Tuning a minibinder against a Toprim domain-containing protein

The site on this Toprim domain-containing protein posed a mixed chemical problem. Lysines, an arginine, a glutamate and small polar residues surrounded a loop bearing a phenylalanine. A binder had to cover that greasy ring while offering the polar groups partners good enough to replace water.

Target sequence: MNIAIIVEGKNDKSRLSRVLSSEIPIYCTFGTLSTNRIETLRKEIGNRHVYLFTDPDSSGRRIRGVLRDVFPDADHIYTRRGYSGVEGTPEEYLIQQLEKAGLQEYILYEKPLDPPT

Starting binder, 94 residues: NNGGNGEPIDKKELKKIKKGLEKLYKIVKARPPIEEDNRKFESLIDKLVAVADKSGYEHVYDKYESKTIDAYDTDMAEAIEYLIIVIDELLALN

In silico complex, binder last:
Amino acid sequence: MNIAIIVEGKNDKSRLSRVLSSEIPIYCTFGTLSTNRIETLRKEIGNRHVYLFTDPDSSGRRIRGVLRDVFPDADHIYTRRGYSGVEGTPEEYLIQQLEKAGLQEYILYEKPLDPPT
Amino acid sequence: NNGGNGEPIDKKELKKIKKGLEKLYKIVKARPPIEEDNRKFESLIDKLVAVADKSGYEHVYDKYESKTIDAYDTDMAEAIEYLIIVIDELLALN
């Protein structure tokens, strides 16, 4: 697997896990980015290409800024300020943002029942 | 008032954080954590880290960080116990 996503919290990870392949590792900051946490994230992520998907509020922007310095080649995914962060993003909008980021091959679209053929 | 290499340790805020953690501890010992509990825990850890960082004592939190995160995956109550240890160590600094 060549990518990883970083979100803020456990509920954000849970929401993304419902729409993304389980093969994509999702890491949480847990509301903190100590030097220790950054080192652990770098080791666990390794060579994977990073996507930063933190909340659009002031805390999430601060965390994204720190992570941008750590992962300068990362791509960025955003949600709307009107939602309650990543965890509160409607599934349809969440999928749209993942598609815009180029992650469509990893999205778990609801599969239709096999139609009569 | 003087802390490590920064602002004085905000002991009033630490005591407030500790009370919040003790309340959450009782809740998650009585029933499994729900999403609201996750948000509360993560808010409290962020506030604790901010207090430690502003005073220049972030290394006190860092010492317990791996244990806290590992415990949080399986037992939020155990993770809270580590955070209370961090707070008590910070409160003991003068």

All structures and binding effects described here were predicted by computer, and none is an experimental finding.

The starting binder met the site with helices 2 and 3. Its I69 and Y72 lay against target F30, its E42 and E65 hydrogen-bonded to the target's backbone, and its R39 paired with target E87. Each design below was made from the baseline, meaning the best binder up to that point, and compared with it. Edits always refer to the binder.

1. For this binder, E35Q, E42H and E65T together were predicted to hinder binding. In the baseline, E35 had contacted target N11, while E42 and E65 had bonded to the backbone of target K10 and R37, respectively. The variant could not be placed reliably. Carboxylates are good partners for backbone NH groups, so their loss was a plausible cause, though no edit was isolated.

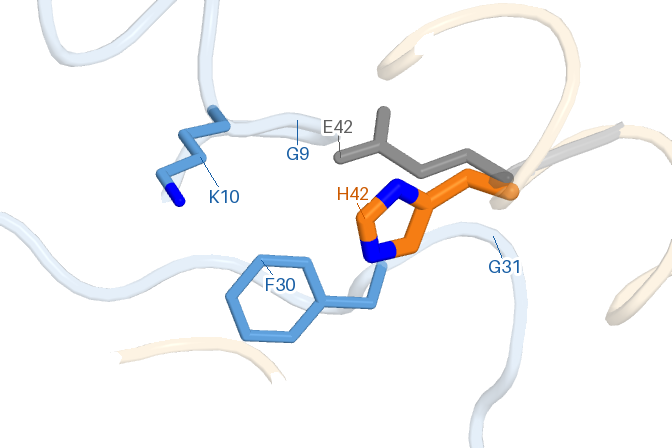
E42H overlaid on the baseline pose near target G9, K10 and F30, with the old side chain gray, the new one orange and target residues blue. Each close-up shows one of several predicted models, with close polar atoms joined by dashes; the text goes by what most predictions agree on, which may be fewer bonds.

2. The Y72R variant's predicted affinity sank below the baseline. Binder Y72 had rested against target K10 and F30 and bonded to K10 through its own backbone. With arginine, no dependable bound structure emerged. The edit probably removed useful aromatic packing while bringing positive charge toward a lysine.

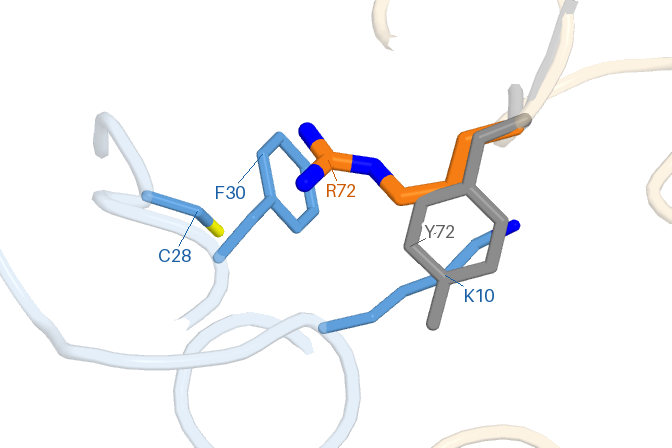
Y72R overlaid on the baseline pose beside target K10, C28 and F30.

3. The form carrying E35Q, E42K and Y72F was modelled to grip the target less tightly. Its binding geometry was uncertain. Lysine could not have accepted the hydrogen bond that binder E42 took from the backbone of target K10, but the lost charge at position 35 or hydroxyl at 72 may also have contributed.

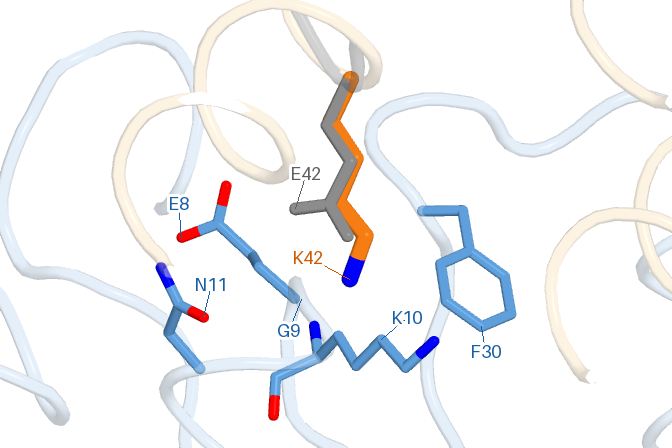
E42K overlaid on the baseline pose near target G9, K10, N11 and F30.

4. The call for E65K was that predicted binding went down. Binder E65 had hydrogen-bonded to target S34 and the backbone of R37, and had lain along that arginine. Although the new contacts could not be established, this lone edit suggested that a positive side chain was a poor substitute for an acceptor there.

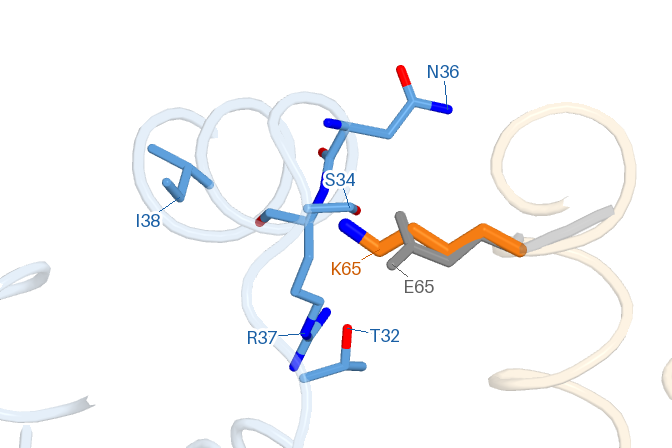
E65K overlaid on the baseline pose among target S34, N36 and R37.

5. For this binder, I45L was predicted to help binding greatly. Both isoleucine and leucine only grazed target F30, so the contacts did not explain the gain. Leucine branches farther from the backbone and generally suits helices better, which may have steadied helix 2. I45L was carried into the baseline.

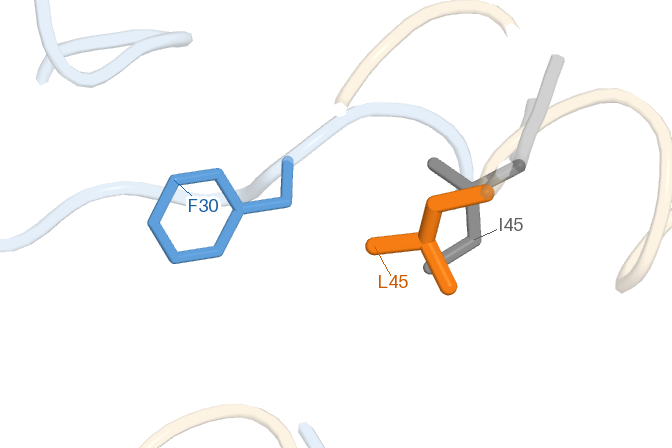
I45L beside target F30.

6. With E35I, D46R and Y72Q, computed affinity fell far below the baseline. Binder E35 had touched target N11, D46 had skimmed target G31 and T32, and Y72 had covered target K10 and F30. No trustworthy complex was obtained. Losing the ring was a reasonable suspect given design 2, but the three effects could not be separated.

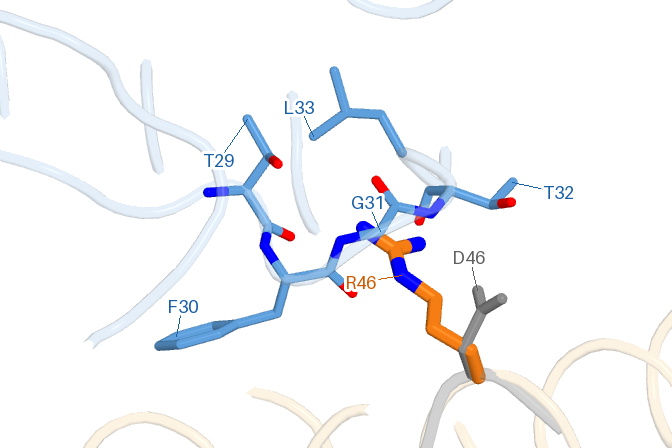
D46R overlaid on the baseline pose near target F30, G31 and T32.

7. The D46R, D73E and M76E form was predicted to grip the target more tightly. Binder R46 settled against target G31, and E76 came just within reach of target K10. Where D73 had only brushed that lysine, E73 formed a salt bridge with target K13, plausibly thanks to glutamate's extra methylene. The gain belonged to the group, and all three edits joined the baseline.

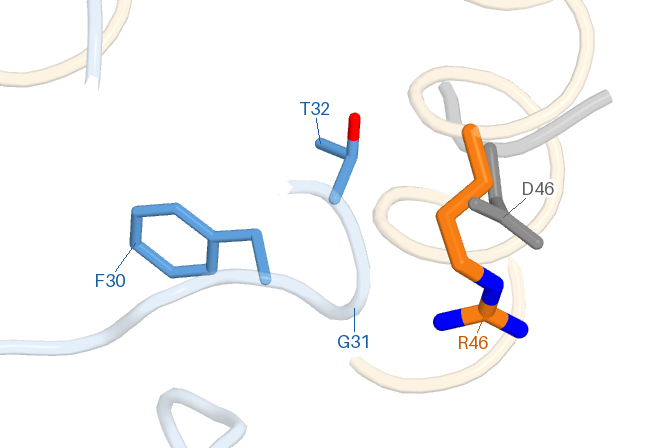
D46R beside target F30, G31 and T32.

8. For R46G, predicted binding was essentially flat. Glycine gave up the arginine's contact with target G31 and made no lasting replacement. That contact therefore seemed to be worth little, a reminder that touching the target need not mean contributing to binding. The baseline kept R46.

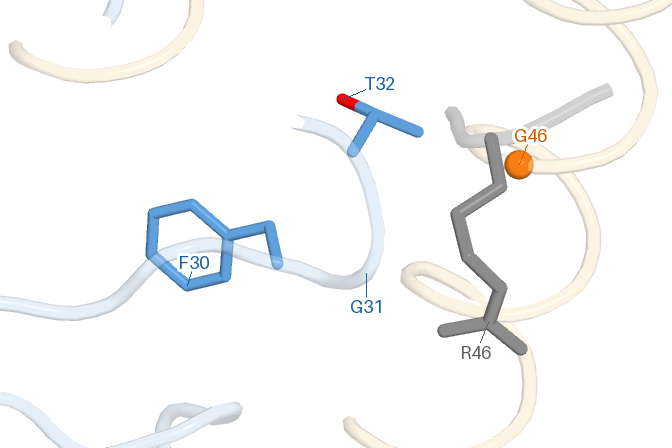
R46G near target F30, G31 and T32.

9. Together, N38E, E42W and R46N were predicted to hinder binding severely. Binder N38 had hydrogen-bonded to target N11, and E42 had fitted against target G9 and F30 while bonding to the K10 backbone. The variant's placement was unresolved. Since position 46 had tolerated glycine, the bulky tryptophan or the new charge at 38 seemed likelier causes.

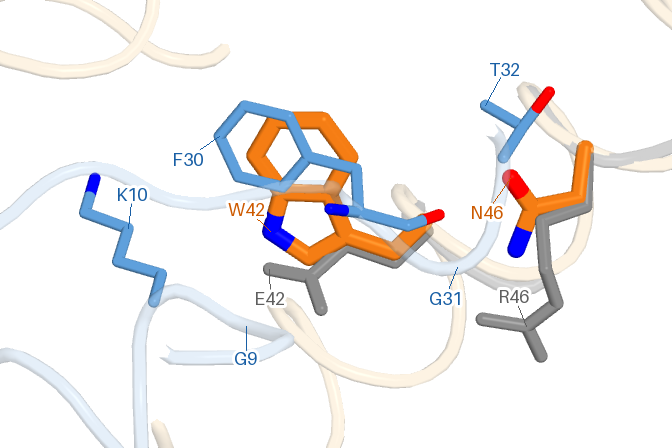
R46N and E42W overlaid on the baseline pose near target G9, K10, F30 and G31.

10. The N38D, R39E and E42Q variant's expected affinity dropped far below the baseline. It had no reliable bound arrangement, leaving only the old contacts as a guide. Binder R39 had formed a salt bridge with target E87, so reversing its charge may have turned attraction into repulsion. The other edits altered the partners of target N11 and the K10 backbone, preserving shape but changing charge.

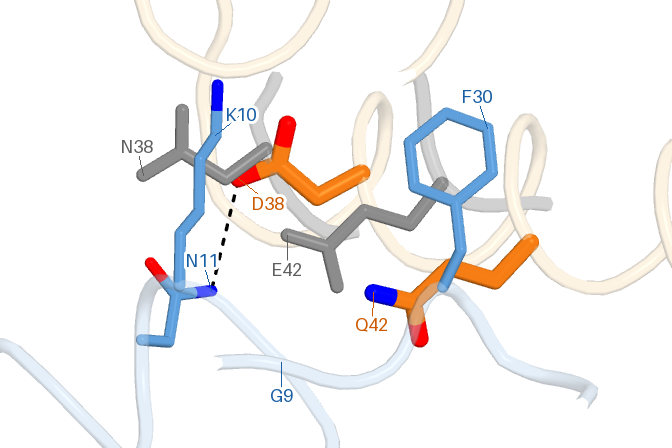
E42Q and N38D near target G9, K10, N11 and F30.

11. The R46Y form was modelled to grip the target about as tightly as the baseline. Tyrosine made only glancing contact with target G31, where arginine had packed against it. With glycine and a large aromatic both tolerated, this position appeared permissive. R46 stayed.

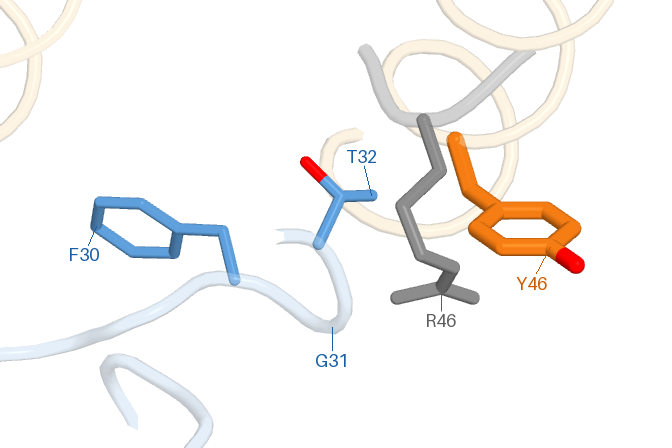
R46Y beside target F30, G31 and T32.

12. The call for A50D was that computed binding stayed about level. Neither alanine nor aspartate at this helix 2 position made persistent contact with the target, so the added charge presumably had little to act on. The edit was not kept.

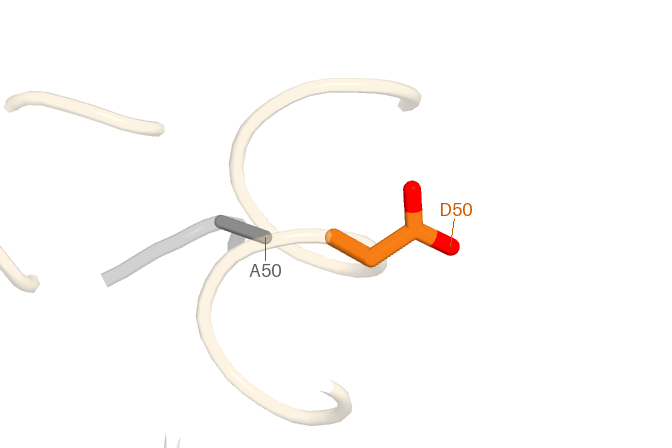
A50D, with no target residue close enough to be drawn.

13. For this binder, R46F, E65L and Y72D were predicted to weaken binding sharply. Binder E65 had bonded to target N36 and leaned on R37, while Y72 had lain over target K10 and F30. The modelling gave no convincing complex. Leucine's side chain cannot hydrogen-bond and aspartate cannot replace a ring's surface, so both were more plausible causes than the edit at tolerant position 46.

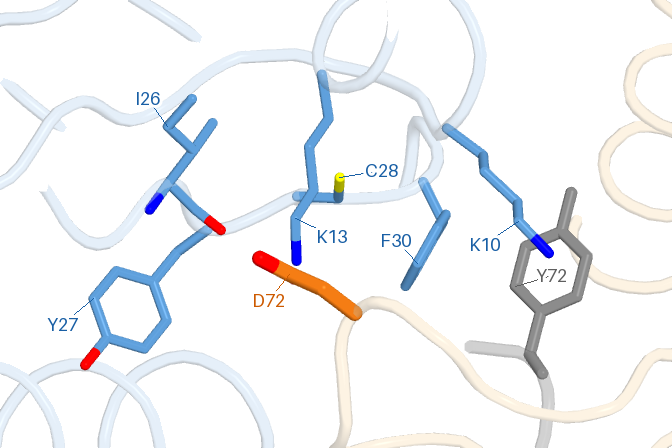
Y72D overlaid on the baseline pose near target K10, K13 and F30.

14. With E35P, D62N and E76M, predicted affinity rose above the baseline. Binder P35 kept the backbone hydrogen bond to target N11 while shedding a negative charge near target E87. Binder N62 packed against target N36, which aspartate had only grazed. Restoring M76 gave up a faint contact with target K10, and the backbone of binder E73 gained a bond to that lysine. Relief of repulsion may have helped, though no edit was tested alone. All three were carried forward.

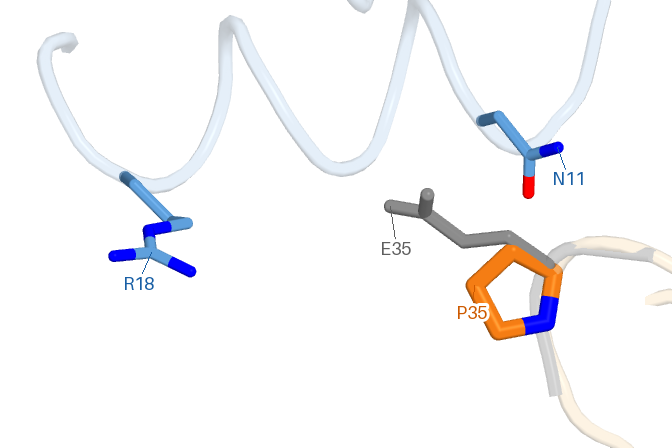
E35P near target N11 and R18.

15. The L45F, Y72I and E73A form was expected to grip the target far less tightly. In the baseline, binder L45 and Y72 had both pressed on target F30, and E73 had paired with target K13. No clear binding mode was found. Reshaping the contacts around the phenylalanine while removing a salt bridge could have accounted for the loss.

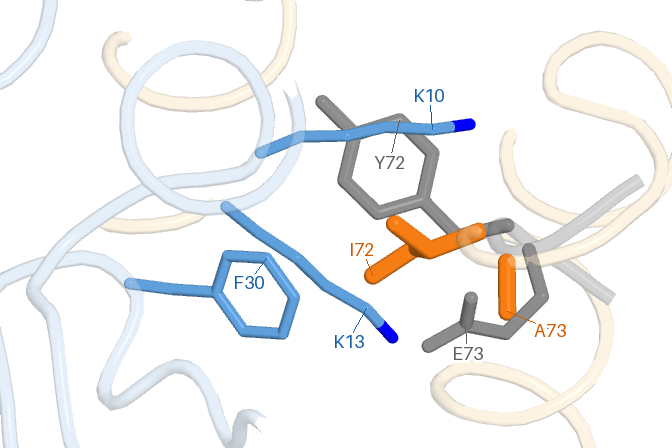
E73A and Y72I overlaid on the baseline pose beside target K10, K13 and F30.

16. For E42A, L45Y and N62E, predicted binding went steeply down. Alanine could not reproduce the bond from binder E42 to the backbone of target K10. Tyrosine may have crowded target F30, and glutamate changed the partner of target N36. These remained inferences, because the variant's position on the target was uncertain.

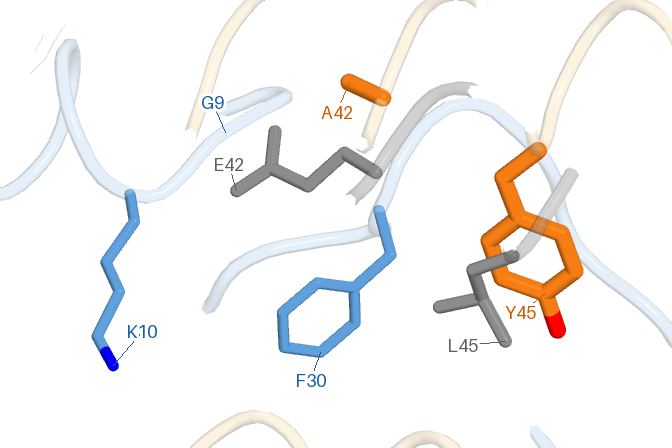
E42A and L45Y near target G9, K10 and F30.

17. For this binder, P35K, I69L and T74K were predicted to be roughly binding-neutral. Binder L69 preserved the packing against target F30 and R37, and position 74 stayed clear of the interface. Binder K35 kept its backbone bond and added packing with target N11, but sat near the like-charged target R18. Binder E73 lost its backbone bond to target K10. Small effects may have cancelled, and the baseline was unchanged.

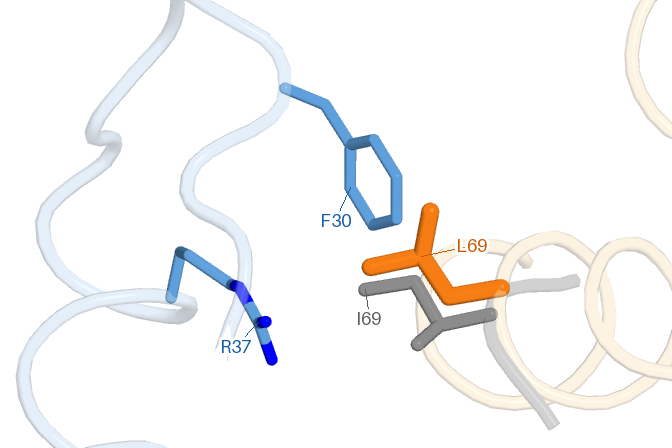
I69L beside target F30 and R37.

18. The R39H, R46W and E65Y variant's computed affinity sank far below the baseline. Binder H39 hydrogen-bonded to target N11 and E87 in place of the salt bridge. Binder Y65 bonded to target R37 but lost the bonds to S34, N36 and the R37 backbone, and binder I69 slipped off that arginine. New contacts appeared, including binder W46 with target G31 and T32, and binder Y61 with target S34. They apparently could not make up for what the charged residues had supplied.

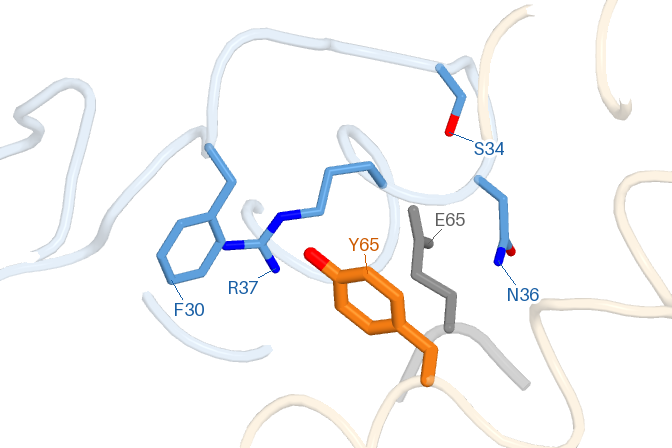
E65Y among target F30, S34, N36 and R37.

The best binder overall was design 14, which carried E35P, I45L, D46R, D62N and D73E. It was predicted to bind far better than the start, and its interface was modelled with confidence.

Final sequence: NNGGNGEPIDKKELKKIKKGLEKLYKIVKARPPIPEDNRKFESLLRKLVAVADKSGYEHVYNKYESKTIDAYETDMAEAIEYLIIVIDELLALN

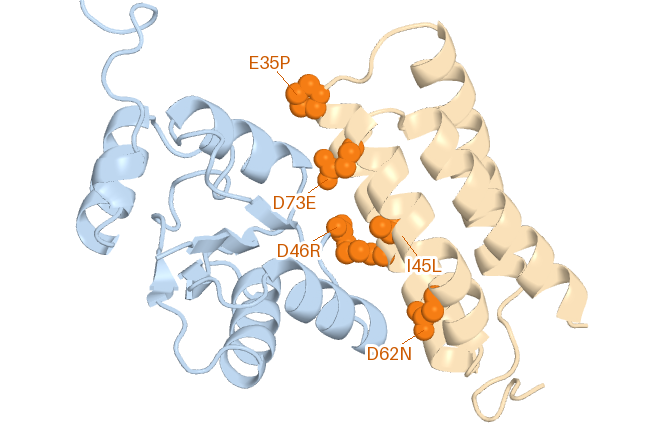
The final complex, with the target pale blue, the binder pale orange and side chains that differ from the start as orange spheres.

Against this target, the predictions favored a hydrophobic cover for target F30, ringed by well-matched polar groups. Binder L45, I69 and Y72 formed that cover. Leucine was strongly preferred to isoleucine at 45, either seemed acceptable at 69, and every design that replaced Y72 fared worse. Glutamates at binder positions 42 and 65 supplied acceptors for the target's backbone. All designs lacking either lost predicted affinity, although E42 was never edited alone.

Around this core, the favored binder paired R39 with target E87, E73 with target K13, N38 with target N11 and N62 with target N36, and had an uncharged proline at 35. Those preferences rested on grouped edits and were less certain. Binder positions 46 and 50 tolerated the single edits tried. The predictions argued against positive charge at 65 or 72 and, more tentatively, against aromatic bulk at 42, 45 or 65, acids close to target E87, and trading a salt bridge or a bond to the target's backbone for extra contact elsewhere.